The target is a tyrosine specific protein phosphatases domain-containing protein from the Bacillus cereus group.

Target sequence: MELIILSQEQAIHFRPVKGNKTVLIRIHDPNEIVKTPVFEELFDDIVHLTFHDVVPKEYLPSNIKYFELSHADRVISFVNDYIDAHTIVIHCHAGISRSPALAIGIAWIIKNDYLQNKILESGKYIPNPHVLNVMAEALGVRETKKNIISKYREVEVDLDKQDIEIEF

Starting binder: GPSPAAQKFFLTWYRVVRDDFGLDPYAVLESDDEELHRRVIAASVEEFARRRGERAAEKMAAYLDERGVRGSMDWLRRVYRAF

Modelled complex:
Amino acid sequence: MELIILSQEQAIHFRPVKGNKTVLIRIHDPNEIVKTPVFEELFDDIVHLTFHDVVPKEYLPSNIKYFELSHADRVISFVNDYIDAHTIVIHCHAGISRSPALAIGIAWIIKNDYLQNKILESGKYIPNPHVLNVMAEALGVRETKKNIISKYREVEVDLDKQDIEIEF
Amino acid sequence: GPSPAAQKFFLTWYRVVRDDFGLDPYAVLESDDEELHRRVIAASVEEFARRRGERAAEKMAAYLDERGVRGSMDWLRRVYRAF
Repeated sequence: MELIILSQEQAIHFRPVKGNKTVLIRIHDPNEIVKTPVFEELFDDIVHLTFHDVVPKEYLPSNIKYFELSHADRVISFVNDYIDAHTIVIHCHAGISRSPALAIGIAWIIKNDYLQNKILESGKYIPNPHVLNVMAEALGVRETKKNIISKYREVEVDLDKQDIEIEF
Repeated sequence: GPSPAAQKFFLTWYRVVRDDFGLDPYAVLESDDEELHRRVIAASVEEFARRRGERAAEKMAAYLDERGVRGSMDWLRRVYRAF
């Protein structure tokens, strides 16, 4: 199984490979006007989730939609229904926070630590830690994954320290 | 796309807004709250220093100041649109 993390704009223009069973997970902002993918009919299935890219704090606005266990259960069910898929495409708006976190959660569903580590160590993503926590809770792996979740920020820090020359 | 330096600072800013301030980065990009903007930029420069060292953070702060970033959201909005 291949996991492809895209921005919304990239996902709208993504063409599934003929003969590869390909499903799409779409993460939307609340109140977003949803755009139809150009090659929508070429996906074998599409699931939609809507939640803000927010990490809960002690005080929060009442209008925020957080990633919840019900969202995680929908993702687990969708992935289990398509465990034979060649490709799962996951997108959010920028493709840097919510969708990489969900992709790591999918790596946990399929028990693929190489995919998990590839996403965490790429230097391209800042996975939303709340999405990671809720996925870990839904899968009953919170204790096993707690060190990975707490370290997501430090993994990127280590990679940044290796690159001391910055082009301005 | 944005330059590597712009990308690295933007990701630092995004993380600070999301994780440290507990705010929606999209809402902050659309906000007119200049005091919040200045506070988040200051916190982001400090986080950049923690990640890459004080010398890199001083260069980044100068880079941002040359572009008026502390006084306006415009640069952050342009970097975001370039993703």

All structures and binding changes here are computed predictions, not measurements.

Q: What does R18K/Y80F do to the starting binder, our first template?

A: It ranks far worse, with no reliable placement. In the template, R18 in helix 1 hydrogen-bonds to target S97 and the I126 backbone, and Y80 in helix 5 to target H93. Lysine offers fewer hydrogen-bond donors and phenylalanine lacks the hydroxyl, so either could be responsible.

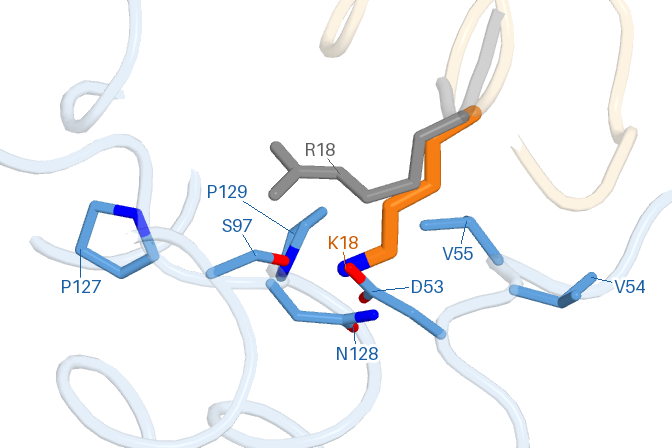
R18K laid onto the template's pose near target D53, V55 and S97, with the old side chain gray, the new orange and target residues blue. Here and below, any dashes link polar atoms that lie close in one sampled model; the text goes by what most predictions agree on, which may be fewer bonds.

Q: How does R18L/R52L fare?

A: It ranks about level and is not kept. In a shifted pose, L18 rests against target D53, V54 and V55, while L52 in helix 3 trades salt bridges to target D160 and D163 for contact with L159. Nonpolar packing may offset the lost polar bonds.

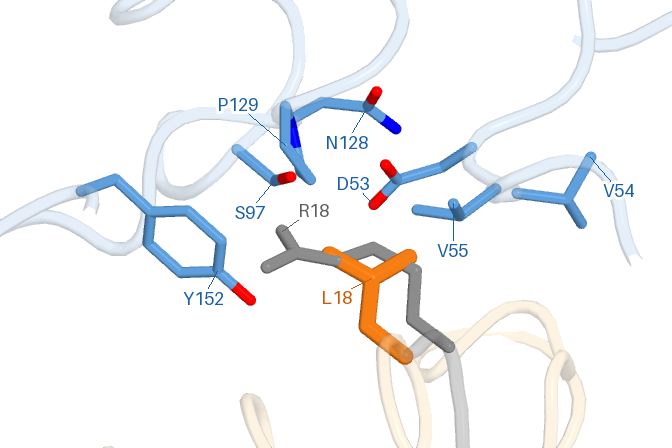
R18L near target D53, V54 and V55.

Q: What about P25D/K59S?

A: Binding is predicted to diminish sharply, and the placement is uncertain. P25 in helix 2 grazed target D53, which an aspartate might repel. Serine in helix 4 may also be too short to replace K59 against target F168.

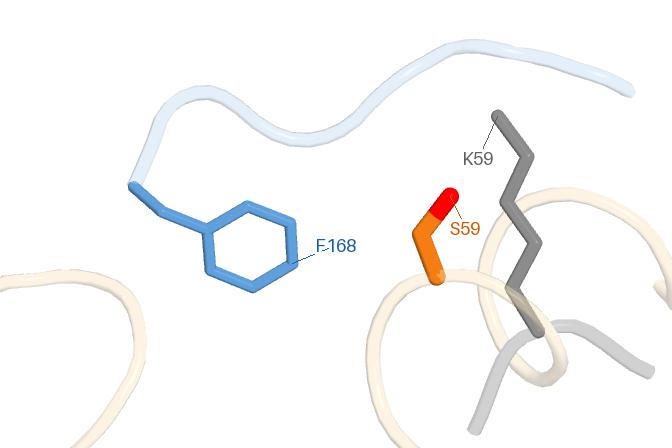
K59S near target F168.

Q: What follows from G22A/K59R?

A: Predicted affinity hardly moves, and the template stays. The added methyl of loop residue A22 meets target K57, and R59 lies against target F168 as lysine did.

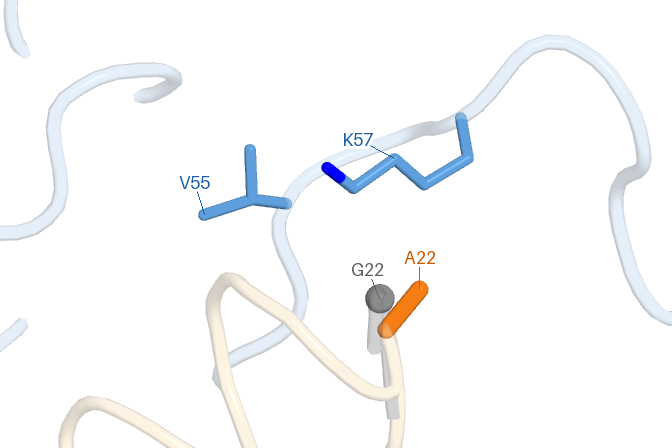
G22A near target V55 and K57.

Q: How does K8V/Y26F compare?

A: It ranks about the same and is set aside. The pose shifts, and position 8 in helix 1 exchanges a salt bridge to target D163 for packing on V157. F26 in helix 2 retains target H93 but loses D29, suggesting the tyrosine hydroxyl adds little.

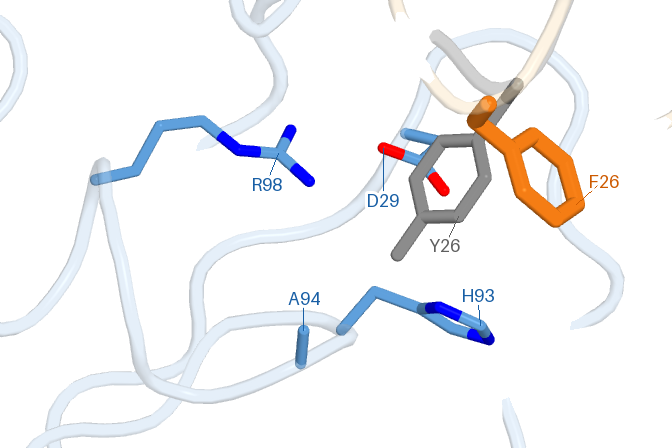
Y26F near target D29 and H93.

Q: What happens with P4E/F83H?

A: The pair is predicted to boost binding and becomes the template. Neither original residue had a steady contact, and E4 in helix 1 only brushes target K161, as terminal H83 does A94 and I96. These light contacts explain little, but the pose shifts, bringing binder M60 and Y63 onto target I166, and R78 onto F168.

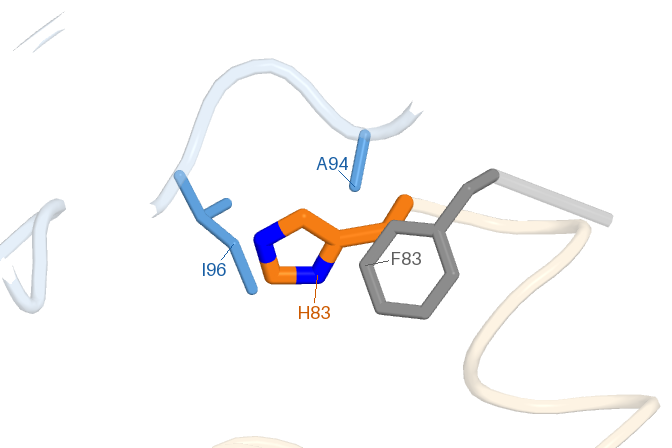
F83H near target A94 and I96.

Q: What does Y14F/R18E do?

A: It ranks far worse and cannot be placed with confidence. Phenylalanine removes the hydroxyl with which Y14, in helix 1, can bond to target D53. Glutamate puts a negative charge near that same aspartate, so both changes plausibly hurt.

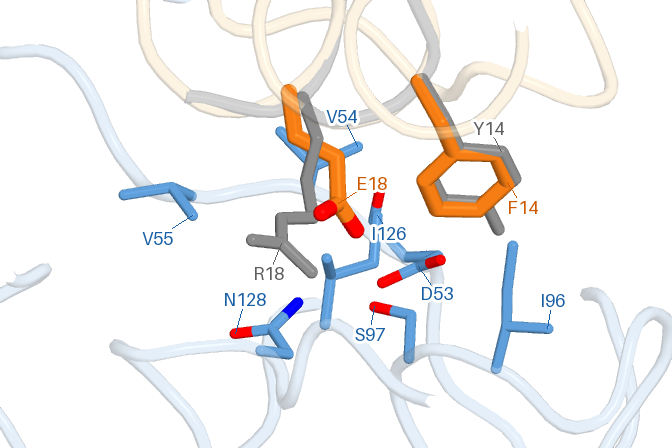
R18E and Y14F laid onto the template's pose near target D53, I96, S97 and I126.

Q: And R18A/R78Q?

A: Affinity is expected to fall steeply, with no dependable pose. Alanine offers neither R18's hydrogen bonds nor leucine's bulk against target D53 and V55. Glutamine in helix 5 may also disturb R78's packing on target F168.

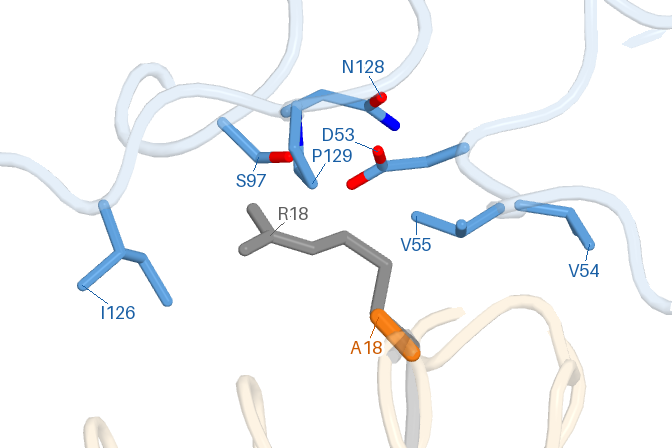
R18A laid onto the template's pose near target D53, V55 and S97.

Q: Where does S3K/K59L land?

A: It ranks roughly level, so the template stands. As the pose shifts, K3 in the opening loop loses serine's hydrogen bonds to the target backbone at E165 and I166. Position 59 leaves target I164 and merely grazes I166. Neither original contact seems essential.

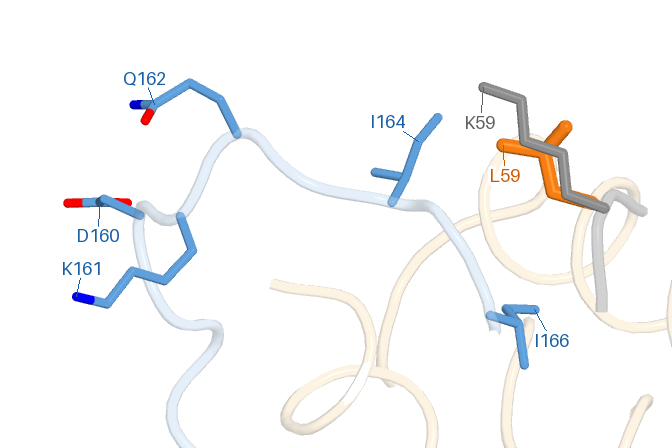
K59L near target I164 and I166.

Q: What comes of R50V/M60F?

A: Predicted binding is essentially unchanged, and neither change is kept. Position 50 in helix 3 has no steady contact either way. F60 in helix 4 adds target I164 to methionine's contact with I166, without evident benefit.

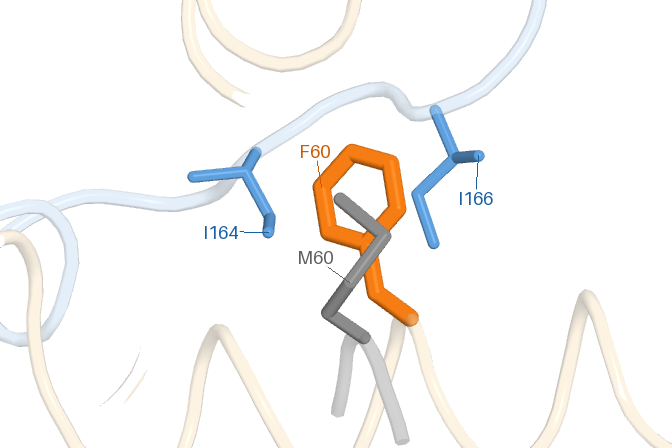
M60F near target I164 and I166.

Q: How does Y26R/M60I perform?

A: It is expected to enhance affinity and becomes the template. Tyrosine only packed on target H93, whereas R26 also hydrogen-bonds to it and forms salt bridges with target D29 and E32. I60 keeps the contact with target I166. Matching the acidic patch is the likelier cause, though the changes are not tested separately.

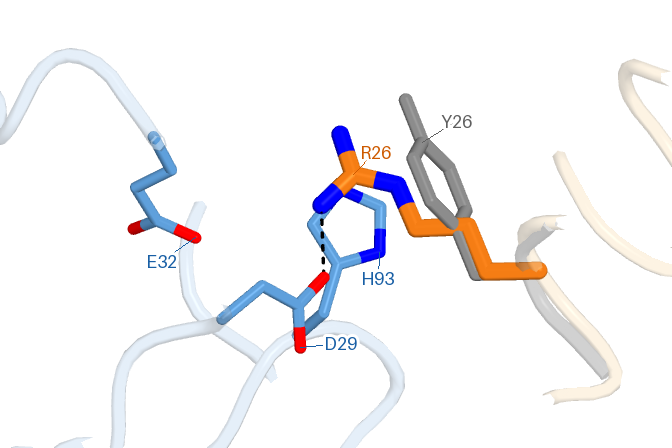
Y26R near target D29, E32 and H93.

Q: What is the effect of A5L/R52H?

A: This candidate ranks better, and both changes carry forward. In helix 1, the larger L5 reaches target L159 as well as I164. H52 still packs on target L159, though without R52's backbone hydrogen bond, and binder K8 joins it there. Fuller cover of this nonpolar patch may explain the gain.

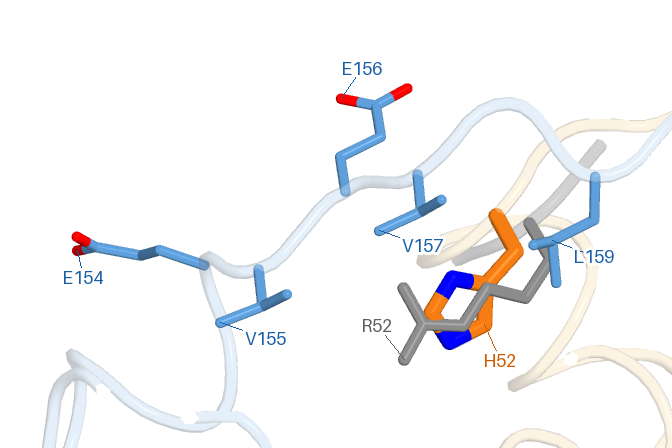
R52H near target V157 and L159.

Q: What about H52V/K59R?

A: It is predicted to diminish binding and is dropped. The shorter V52 loses target L159 and only skims E156 and V157, while R59 gains a hydrogen bond to the L159 backbone. Since K59R appeared in an earlier neutral candidate, the lost packing is the stronger suspect.

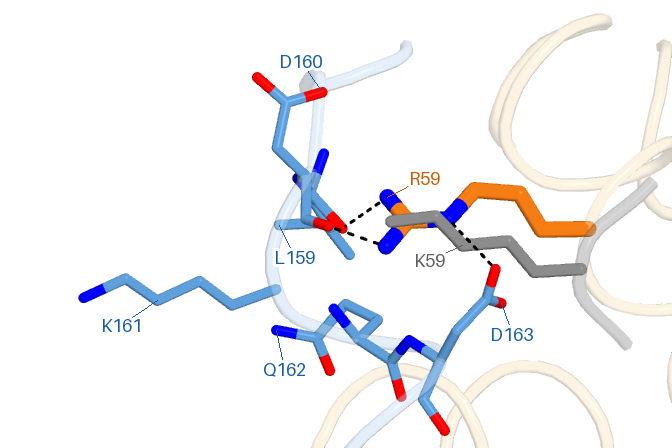
K59R near target L159 and D160.

Q: How does Y14H/A56R fare?

A: It ranks worse than the template. H14 still bonds to target D53, but the smaller ring no longer packs on D53 or S97. In helix 4, R56 bonds to the target's D158 backbone but gives up alanine's contacts with L159 and D160. Binder K8 and H52 also leave L159, so reduced packing at either site could be the cause.

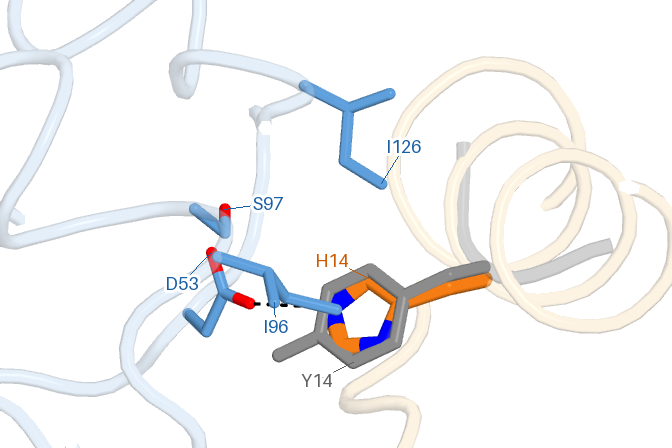
Y14H near target D53, I96, S97 and I126.

Q: What happens with R15Y/P25Y?

A: It is expected to reduce affinity greatly. Y15 in helix 1 keeps target I126 and adds Y152, while Y25 reaches target H93 and A94. However, binder Y14 and R18 both lose packing on target D53, so the new rings may unsettle more useful contacts.

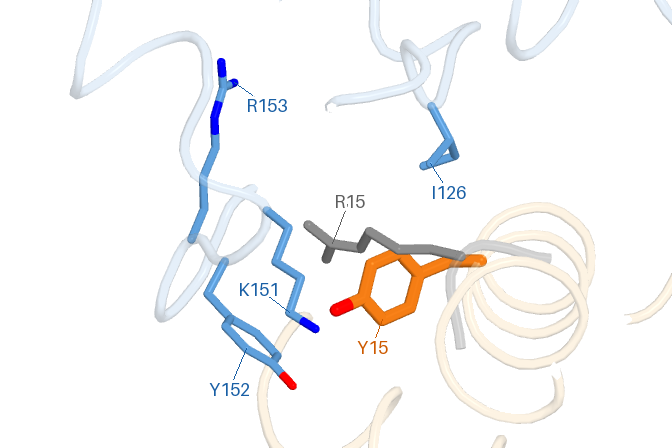
R15Y near target I126 and Y152.

Q: What does L5E/D19L do?

A: It ranks far worse, with no trustworthy pose. Glutamate puts a charge where L5 met nonpolar target L159 and I164, probably a poor match. In helix 1, D19 touched target P129 and made a backbone hydrogen bond with K57, and leucine may disturb that fit.

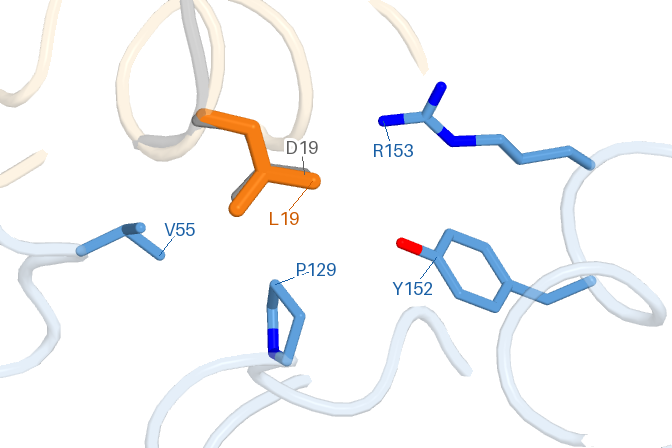
D19L laid onto the template's pose near target V55, P129 and Y152.

Q: How does E4I/R67Q compare?

A: Binding is predicted to diminish greatly, and the pose is uncertain. E4 lay against target L159, which isoleucine should suit, and R67 in helix 4 had no steady contact. The contacts leave this result unexplained.

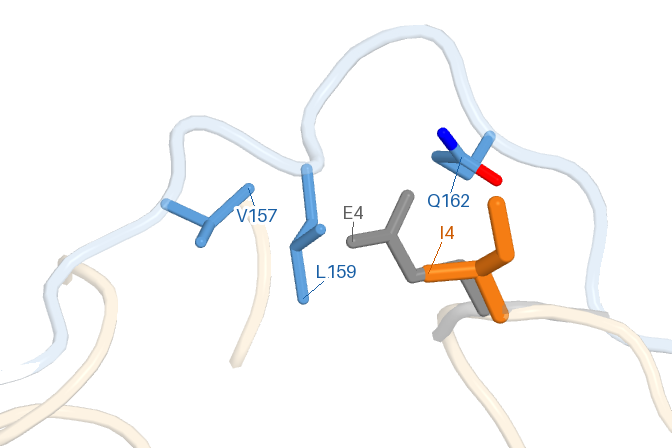
E4I laid onto the template's pose near target V157, L159 and Q162.

The best design carries P4E/A5L/Y26R/R52H/M60I/F83H and ranks far better than the start, with a confidently predicted interface.

Final binder: GPSELAQKFFLTWYRVVRDDFGLDPRAVLESDDEELHRRVIAASVEEFARRHGERAAEKIAAYLDERGVRGSMDWLRRVYRAH

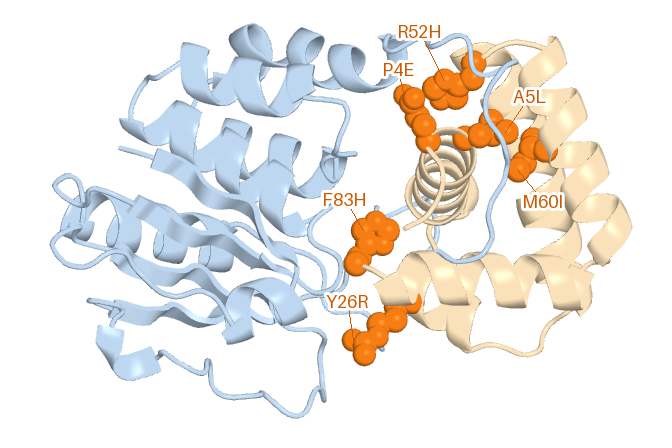
The final complex, with the target pale blue, the binder pale orange and side chains that differ from the start as orange spheres.

The predictions favor a binder that fills the site around target D53, S97 and I126 with tyrosine at 14 and arginine at 18, although leucine at 18 is tolerated in one shifted pose. They favor arginine at 26 facing target D29 and E32, with Y80 also bonding to target H93. Target L159, I164 and I166 appear to want close packing, supplied by binder L5, H52, A56 and I60. E4 and H83 are worth keeping, though their benefit is less clear.

Candidates fare poorly with acid at binder positions 5, 18 or 25, lysine or alanine at 18, tyrosine at 25, or any tested replacement of Y14. Changes that give up packing on target D53 or L159 are also best avoided. Because every change comes paired with another, these preferences for single positions remain inferences.